The target was a STAS domain-containing protein from Streptomyces, represented by this sequence: MRWESETFVQVRRHSRVFEVVVRGEIDYDESDLLGAAWDEADEYDMPATVVDLTGLTFGDSQLLRSLLDARRRHQANGRVFVLLGPLQESVTRLLTISGTLEHFTLTNSRAEAVRTTGGW

The starting binder was a nanobody (VHH) of 124 residues: EVQLVESGGGLVQPGGSLRLSCAASGFTIDTGTMGWFRQAPGQEREFVALISGLGGSTDYSDSAKGRFTISRDNAKNTVYLQMNSLKPEDTGVYFCAAAKDWTWGNRRDLYDYWGQGTQVTVSS

Structure prediction before any mutation:
Amino acid sequence: MRWESETFVQVRRHSRVFEVVVRGEIDYDESDLLGAAWDEADEYDMPATVVDLTGLTFGDSQLLRSLLDARRRHQANGRVFVLLGPLQESVTRLLTISGTLEHFTLTNSRAEAVRTTGGW
Amino acid sequence: EVQLVESGGGLVQPGGSLRLSCAASGFTIDTGTMGWFRQAPGQEREFVALISGLGGSTDYSDSAKGRFTISRDNAKNTVYLQMNSLKPEDTGVYFCAAAKDWTWGNRRDLYDYWGQGTQVTVSS
Repeated sequence: MRWESETFVQVRRHSRVFEVVVRGEIDYDESDLLGAAWDEADEYDMPATVVDLTGLTFGDSQLLRSLLDARRRHQANGRVFVLLGPLQESVTRLLTISGTLEHFTLTNSRAEAVRTTGGW
Repeated sequence: EVQLVESGGGLVQPGGSLRLSCAASGFTIDTGTMGWFRQAPGQEREFVALISGLGGSTDYSDSAKGRFTISRDNAKNTVYLQMNSLKPEDTGVYFCAAAKDWTWGNRRDLYDYWGQGTQVTVSS
């Protein structure tokens, strides 16, 4: 039986970093997945959140709105918000075409993300 | 050692209700994810419901929405599945599952610990 969705979100808590791992596709039907993750990040209130988008194969305007919402939440209380790539081409195109890519702190390796957040 | 012990299964007529319980020991249920899966004979285990994180956010399979409710009692370290309007196709072994990490997804491999299961039979 192959009815399991490939899309999931998993959170891993480190000493300083709330790591959000996103895999699969994010569209209208999956929009509340990330909102639940951001709510959990707010509850733990760690100094930084790293969103691992390396396994995200598709996103649309719902993904964009969700990422911008997460960034606003983190800015509101001084938490660092970092995207971990490399991003797949479709996701890069979404952020580029919308004019929002430079509004995010994007890192392209785990080592870069560790340096950017000051350790995990 | 993490242990999950299900109870509350049984034989019920179509349209009936059952409440399953899963008592957890060896970890605290409110920081990770608890889920229910079920398995009909000859089928793979399928996702039913999850409850995750400090806020207790929930998600359900399409077949469970509107009929089943997952809940938990953190003081008793126990998760529940209230099943209403039961149908013959709900028959199967119901498994409690737990993930160490906060998890939002229906894949079995996201869950680290599993109970032995409790049988639910919906038959006239």

The site combined a target strand, Phe8 to Arg13, with the loop before it and a helical surface running from Leu33 to Tyr44. The nanobody's third complementarity-determining region, CDR3, lay along the strand and made backbone hydrogen bonds with it, while CDR2 met the helix. Residues are numbered sequentially along each chain, without an antibody numbering scheme. Every structure and every effect on binding described here was computed rather than measured. Each swap was made in the best variant so far, called the working design, and judged against it.

The first design carried G53L in CDR2 and was predicted to bind more weakly. The binder's Gly53 had only grazed the target's Glu40, and the leucine variant could not be placed on the target with confidence. A bulky side chain may have been hard to accommodate in this part of the loop.

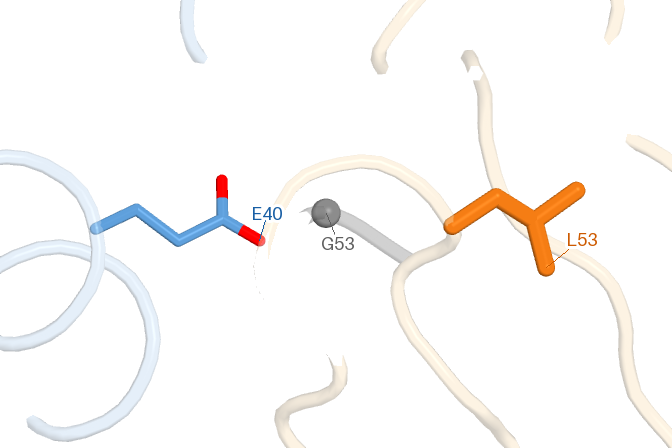
G53L is shown with the old residue in gray, the new side chain in orange and the target's Glu40 in blue. Throughout, dashed lines are the polar contacts of just the one model drawn; the text follows the consensus of the predictions, so the two can differ.

With N106P in CDR3, predicted affinity fell sharply. Asn106 had formed a hydrogen bond to the backbone of the target's Ser5, and the variant gave no reliable model of the complex. Proline cannot supply that side-chain bond and also restricts the backbone, so either effect could have been responsible.

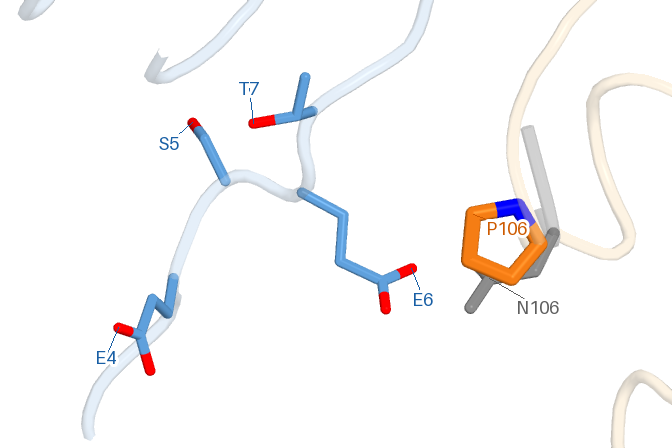
N106P is shown beside the target's Glu4, Ser5, Glu6 and Thr7.

The CDR3 swap W104L was predicted to impair binding severely. Trp104 had paired its backbone with that of the target's Val9 while its side chain rested against Leu33 and Ala36 on the helix. Leucine is also hydrophobic, but it was probably too short to link strand and helix in this way, and the variant's position on the target was uncertain.

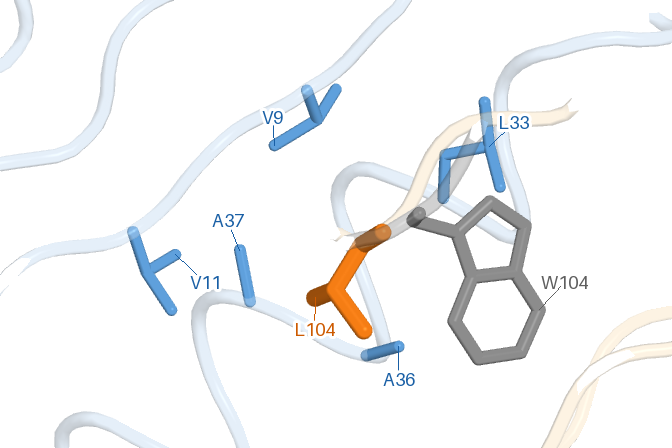
W104L is shown among the target's Val9, Val11, Leu33, Ala36 and Ala37.

Further along CDR3, L110T was predicted to destabilize the complex greatly. Leu110 had lain against the target's Phe8, an aromatic residue well suited to a nonpolar partner. Threonine is shorter and carries a hydroxyl group, so it probably covered the ring poorly, although no dependable structure was available to show this. The starting sequence remained the working design.

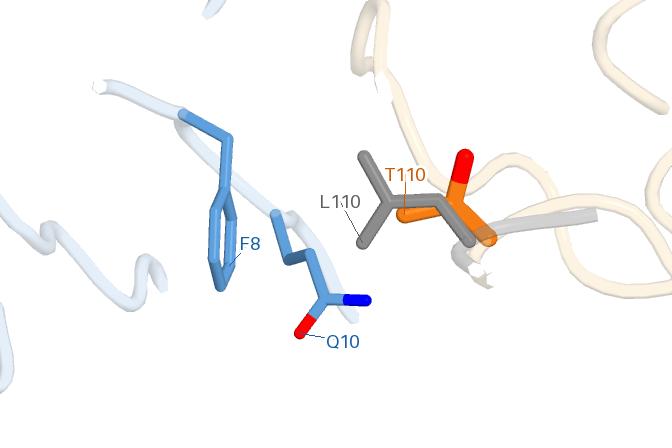
L110T is shown with the target's Phe8 and Gln10.

Predicted affinity rose with the CDR3 swap W102I, and this variant became the working design. Trp102 had spread across the target's Val9, Val11, Ala36, Ala37 and Glu40. Isoleucine had a smaller footprint, centered on Val11, and kept the backbone hydrogen bond to that residue. New contacts appeared elsewhere: the backbone of the binder's Gly55 hydrogen-bonded to the target's Glu40, the binder's Asp101 formed a salt bridge with the target's Arg12, and the binder's Trp104 settled against the target's Val9. A compact, beta-branched side chain suits an extended backbone, and it may have let the neighboring residues seat themselves better.

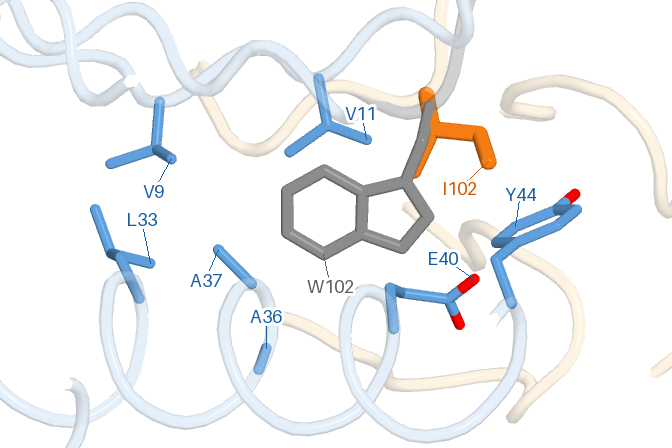
W102I is shown with target residues including Val9, Val11, Ala36, Ala37 and Glu40.

In this background, G53A was predicted to bind much more weakly. Gly53 still made only glancing contact with the target's Glu40, and the alanine variant had no well-defined bound position, so the contacts did not explain the loss. Since both alanine and leucine fared worse, CDR2 may have needed a backbone shape or a tight fit that only glycine allowed.

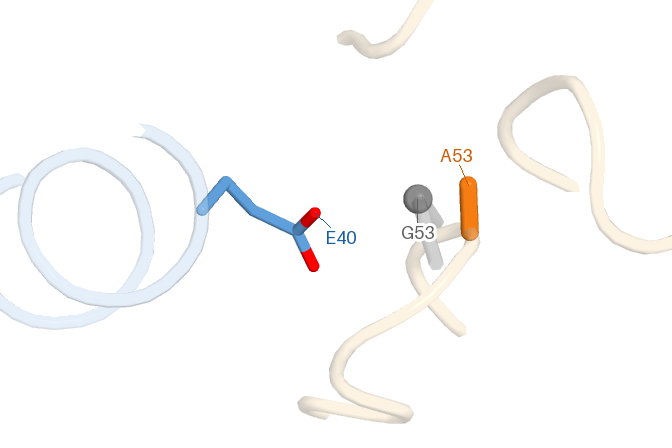
G53A is shown near the target's Glu40.

D101Y, in CDR3, was predicted to improve binding greatly and joined W102I in the working design. Asp101 had touched the target's Gln10 and Arg12, forming a salt bridge with the latter. Tyrosine gave up the charge pair but remained in contact with both residues. An aromatic ring offers a broad face to glutamine and arginine side chains, which may have been worth more than a salt bridge that had to compete with water.

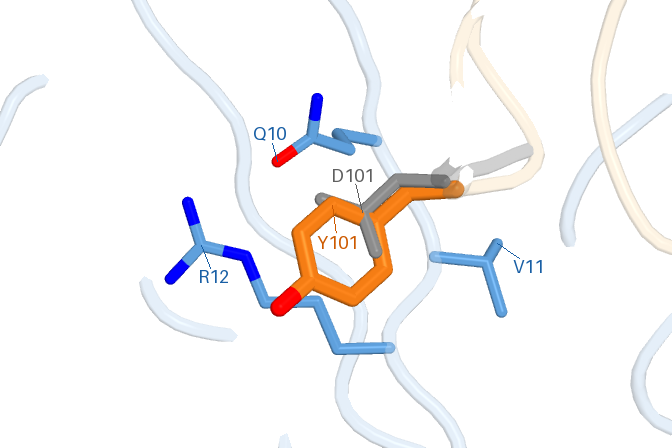
D101Y is shown against the target's Gln10, Val11 and Arg12.

In CDR1, T28I brought a steep fall in predicted affinity. Thr28 had made no consistent contact with the target, and the variant yielded no trustworthy complex. The interface therefore offered no explanation, though an indirect effect on loop conformation was possible.

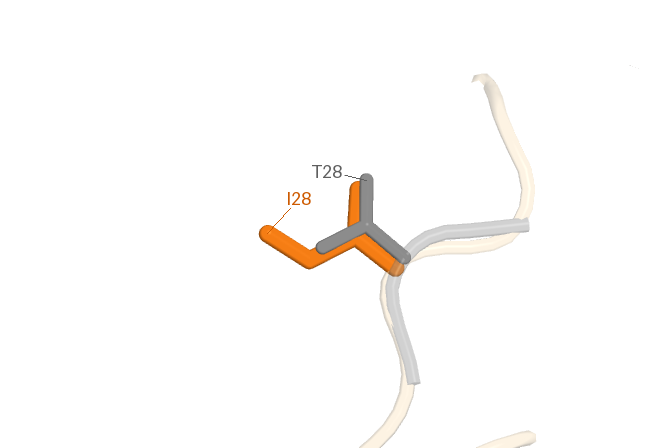
T28I is shown with the variant laid onto the earlier design's pose and no target residue close enough to draw.

The design carrying L110V was predicted to bind far more weakly. Valine preserved the nonpolar character of the leucine that had covered the target's Phe8, yet the binder could no longer be positioned reliably. Taken with the threonine result, this suggested that hydrophobicity alone was insufficient, and that leucine's longer reach or its branching pattern mattered.

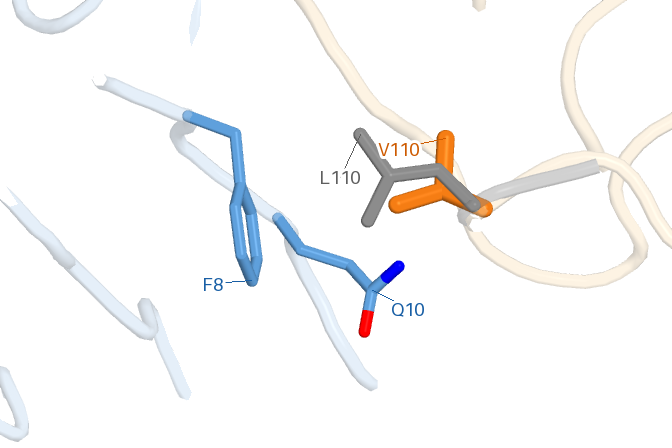
L110V is shown beside the target's Phe8 and Gln10.

W104Y was predicted to destabilize the complex markedly. In the working design, Trp104 touched Val9 and Val11 on the target's strand and Leu33, Ala36, Ala37 and Glu40 on its helix. Tyrosine retained the backbone hydrogen bond to Val9 and much of the packing, but lost Val11 and Glu40. Its single ring apparently could not fill the space between strand and helix as the fused rings of tryptophan had.

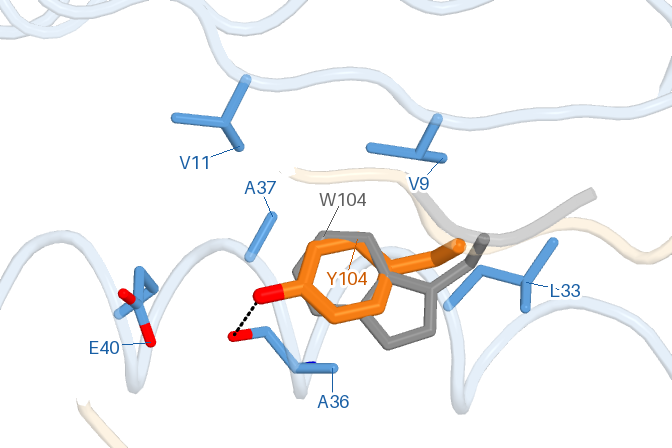
W104Y is shown among the target's Val9, Val11, Leu33, Ala36, Ala37 and Glu40.

When I102F was introduced, predicted affinity fell substantially. Like isoleucine, phenylalanine kept the backbone bond to the target's Val11 and touched Val11 and Glu40, and it also reached the target's Tyr44. Lost contacts at this position thus did not account for the result. Both tryptophan and phenylalanine had now ranked below isoleucine, which suggested that a compact shape mattered more here than a wide footprint.

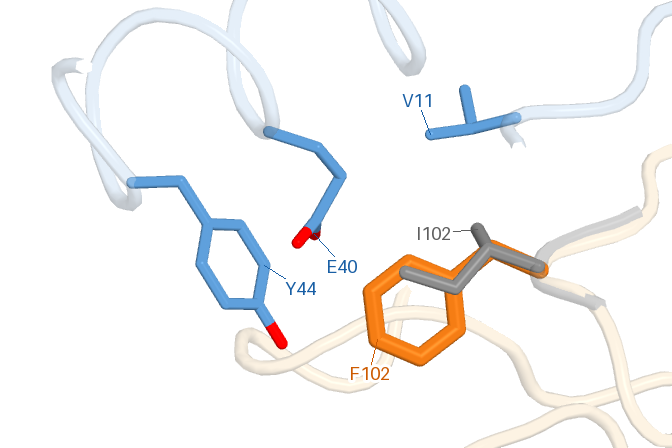
I102F is shown with the target's Val11, Glu40 and Tyr44.

At the neighboring position, T103G was predicted to impair binding heavily. Thr103 had hydrogen-bonded to the target's Gln10, and it sat between the binder residues whose backbones paired with the target's strand. The variant's binding mode was unresolved, but glycine removed the polar side chain and probably loosened a segment that needed to stay extended.

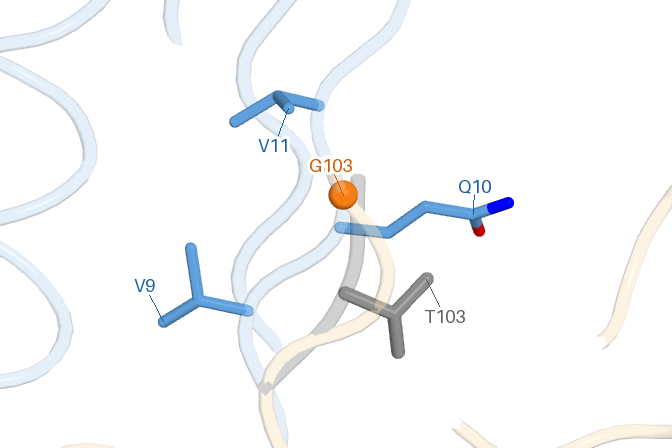
T103G is shown along the target's Val9, Gln10 and Val11.

A design with G105M, also in CDR3, was predicted to bind much more weakly. Gly105 had only brushed the target's Thr7 and Phe8, and no convincing arrangement emerged with methionine. Light contact does not necessarily mean spare room: the long side chain may have crowded the target or disturbed the bend of the loop.

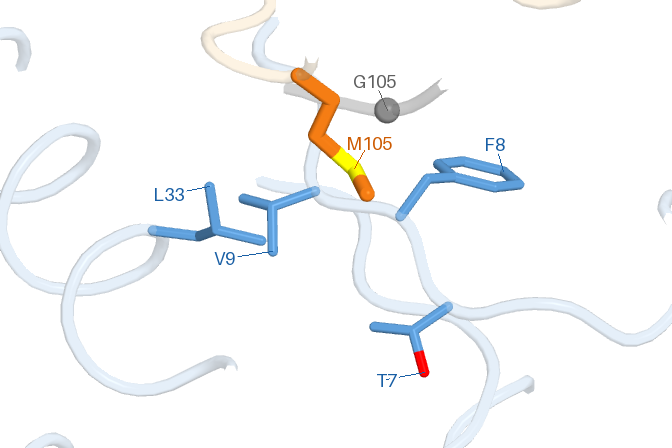
G105M is shown near the target's Thr7, Phe8, Val9 and Leu33.

Y101W left predicted affinity essentially unchanged, and the working design kept tyrosine. Tryptophan lay against the same target residues, Gln10 and Arg12. The position appeared to reward an aromatic face, with no evident benefit from a larger ring system and no particular need for the tyrosine hydroxyl.

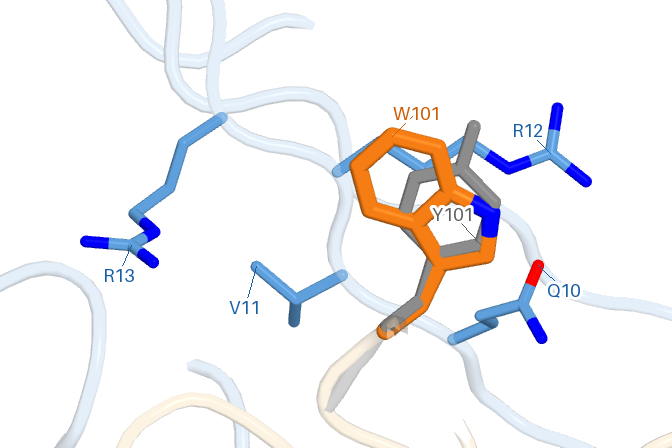
Y101W is shown against the target's Gln10, Val11, Arg12 and Arg13.

The swap L110G was predicted to destabilize the complex severely. It removed the whole side chain that had rested on the target's Phe8, and the resulting model was too uncertain to interpret. Threonine, valine and glycine are all shorter than leucine, so their shared outcome was consistent with a need to reach that ring.

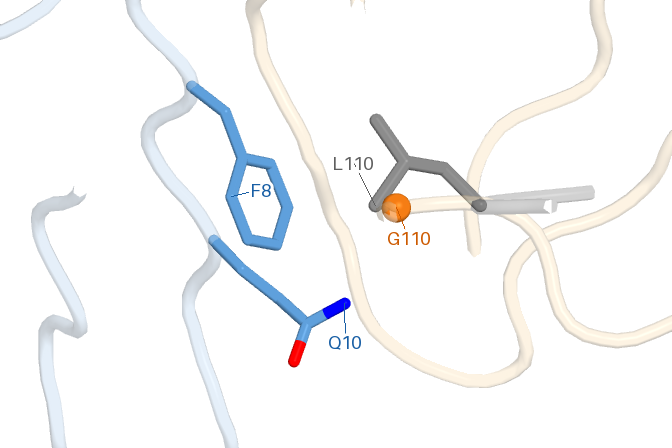
L110G is shown with the target's Phe8 and Gln10.

With G55V in CDR2, the binder was predicted to bind more tightly, and the swap was carried into the working design. Gly55 had offered a backbone hydrogen bond to the target's Glu40. Valine preserved that bond and added packing against Asp39, Glu40 and Glu43 on the helix. Although these residues are acidic, their side chains have nonpolar methylene groups, which probably gave a small hydrophobic residue a useful surface to rest on.

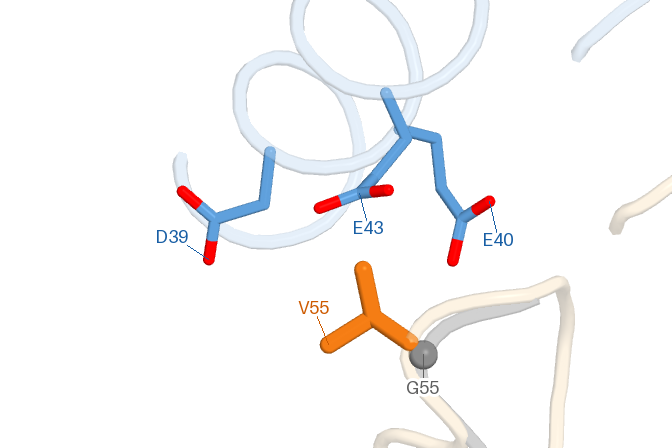
G55V is shown beside the target's Asp39, Glu40 and Glu43.

W104L, now made alongside W102I/D101Y/G55V, was again predicted to impair binding severely. Trp104 had spanned the target from Val9 and Val11 to Leu33, Ala36, Ala37 and Glu40, whereas the leucine variant lacked a credible placement. The gains at other positions evidently did not make the large indole ring dispensable.

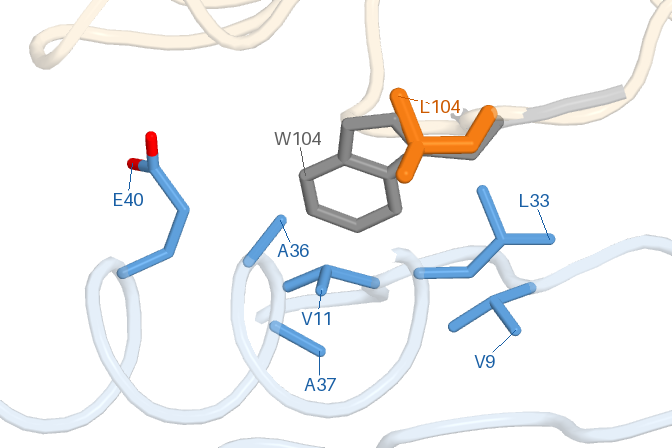
W104L is shown with the variant laid onto the earlier design's pose, among the target's Val9, Val11, Leu33, Ala36, Ala37 and Glu40.

Predicted affinity held about steady with G56A in CDR2, so the working design retained glycine. Both residues only skimmed the target's Glu40. Unlike position 53, this position seemed able to accept a methyl group, but the group found nothing substantial to pack against.

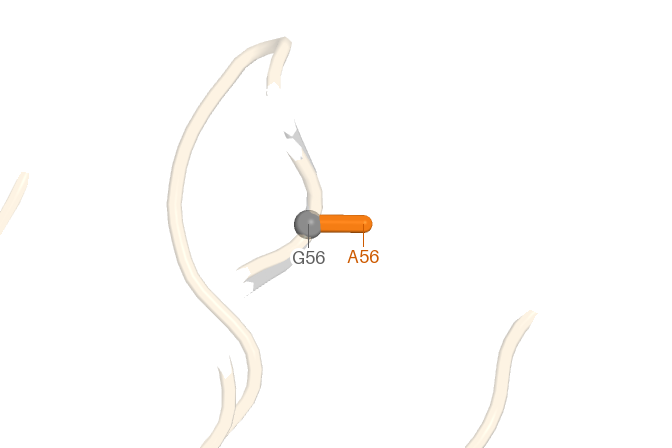
G56A is shown with no target residue close enough to draw.

The best design overall was G55V/D101Y/W102I, which had a confidently modelled interface and was predicted to bind far more tightly than the starting nanobody. Its sequence was: EVQLVESGGGLVQPGGSLRLSCAASGFTIDTGTMGWFRQAPGQEREFVALISGLVGSTDYSDSAKGRFTISRDNAKNTVYLQMNSLKPEDTGVYFCAAAKYITWGNRRDLYDYWGQGTQVTVSS

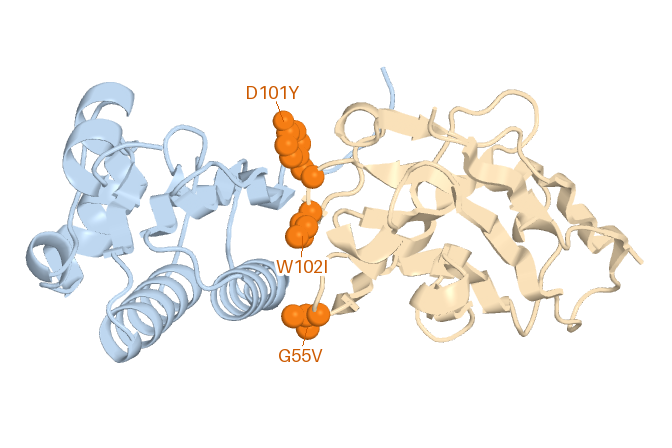
The whole final complex is shown with the target in pale blue, the binder in pale orange and the side chains changed by G55V/D101Y/W102I as orange spheres.

Taken together, the predictions favored a binder whose CDR3 paired with the target's strand, through backbone bonds from the binder's Ile102 to the target's Val11 and from the binder's Trp104 to the target's Val9. Along this segment, binder position 101 did best with an aromatic residue, tyrosine or tryptophan, against the target's Gln10 and Arg12. Position 102 preferred compact isoleucine, position 103 a threonine that could hydrogen-bond to Gln10, and position 104 a tryptophan broad enough to join strand and helix. The binder's Leu110 covered the target's Phe8 together with the binder's Arg107, which also formed a salt bridge to the target's Glu6 in the final model but was never varied. In CDR2, the backbones of Leu54 and Val55 bonded to the target's Glu40, with the leucine against the target's Tyr44 and the valine on the acidic surface of the helix.

The predictions disfavored smaller side chains at binder positions 104 and 110, aromatic ones at 102, glycine at 103 and proline at 106. They also argued for keeping Gly53, Gly105 and Thr28, even though those residues had little or no contact with the target. Glycines in particular had to be judged individually: within a single loop, the added side chains were predicted to improve binding at position 55, leave it unchanged at 56 and impair it at 53.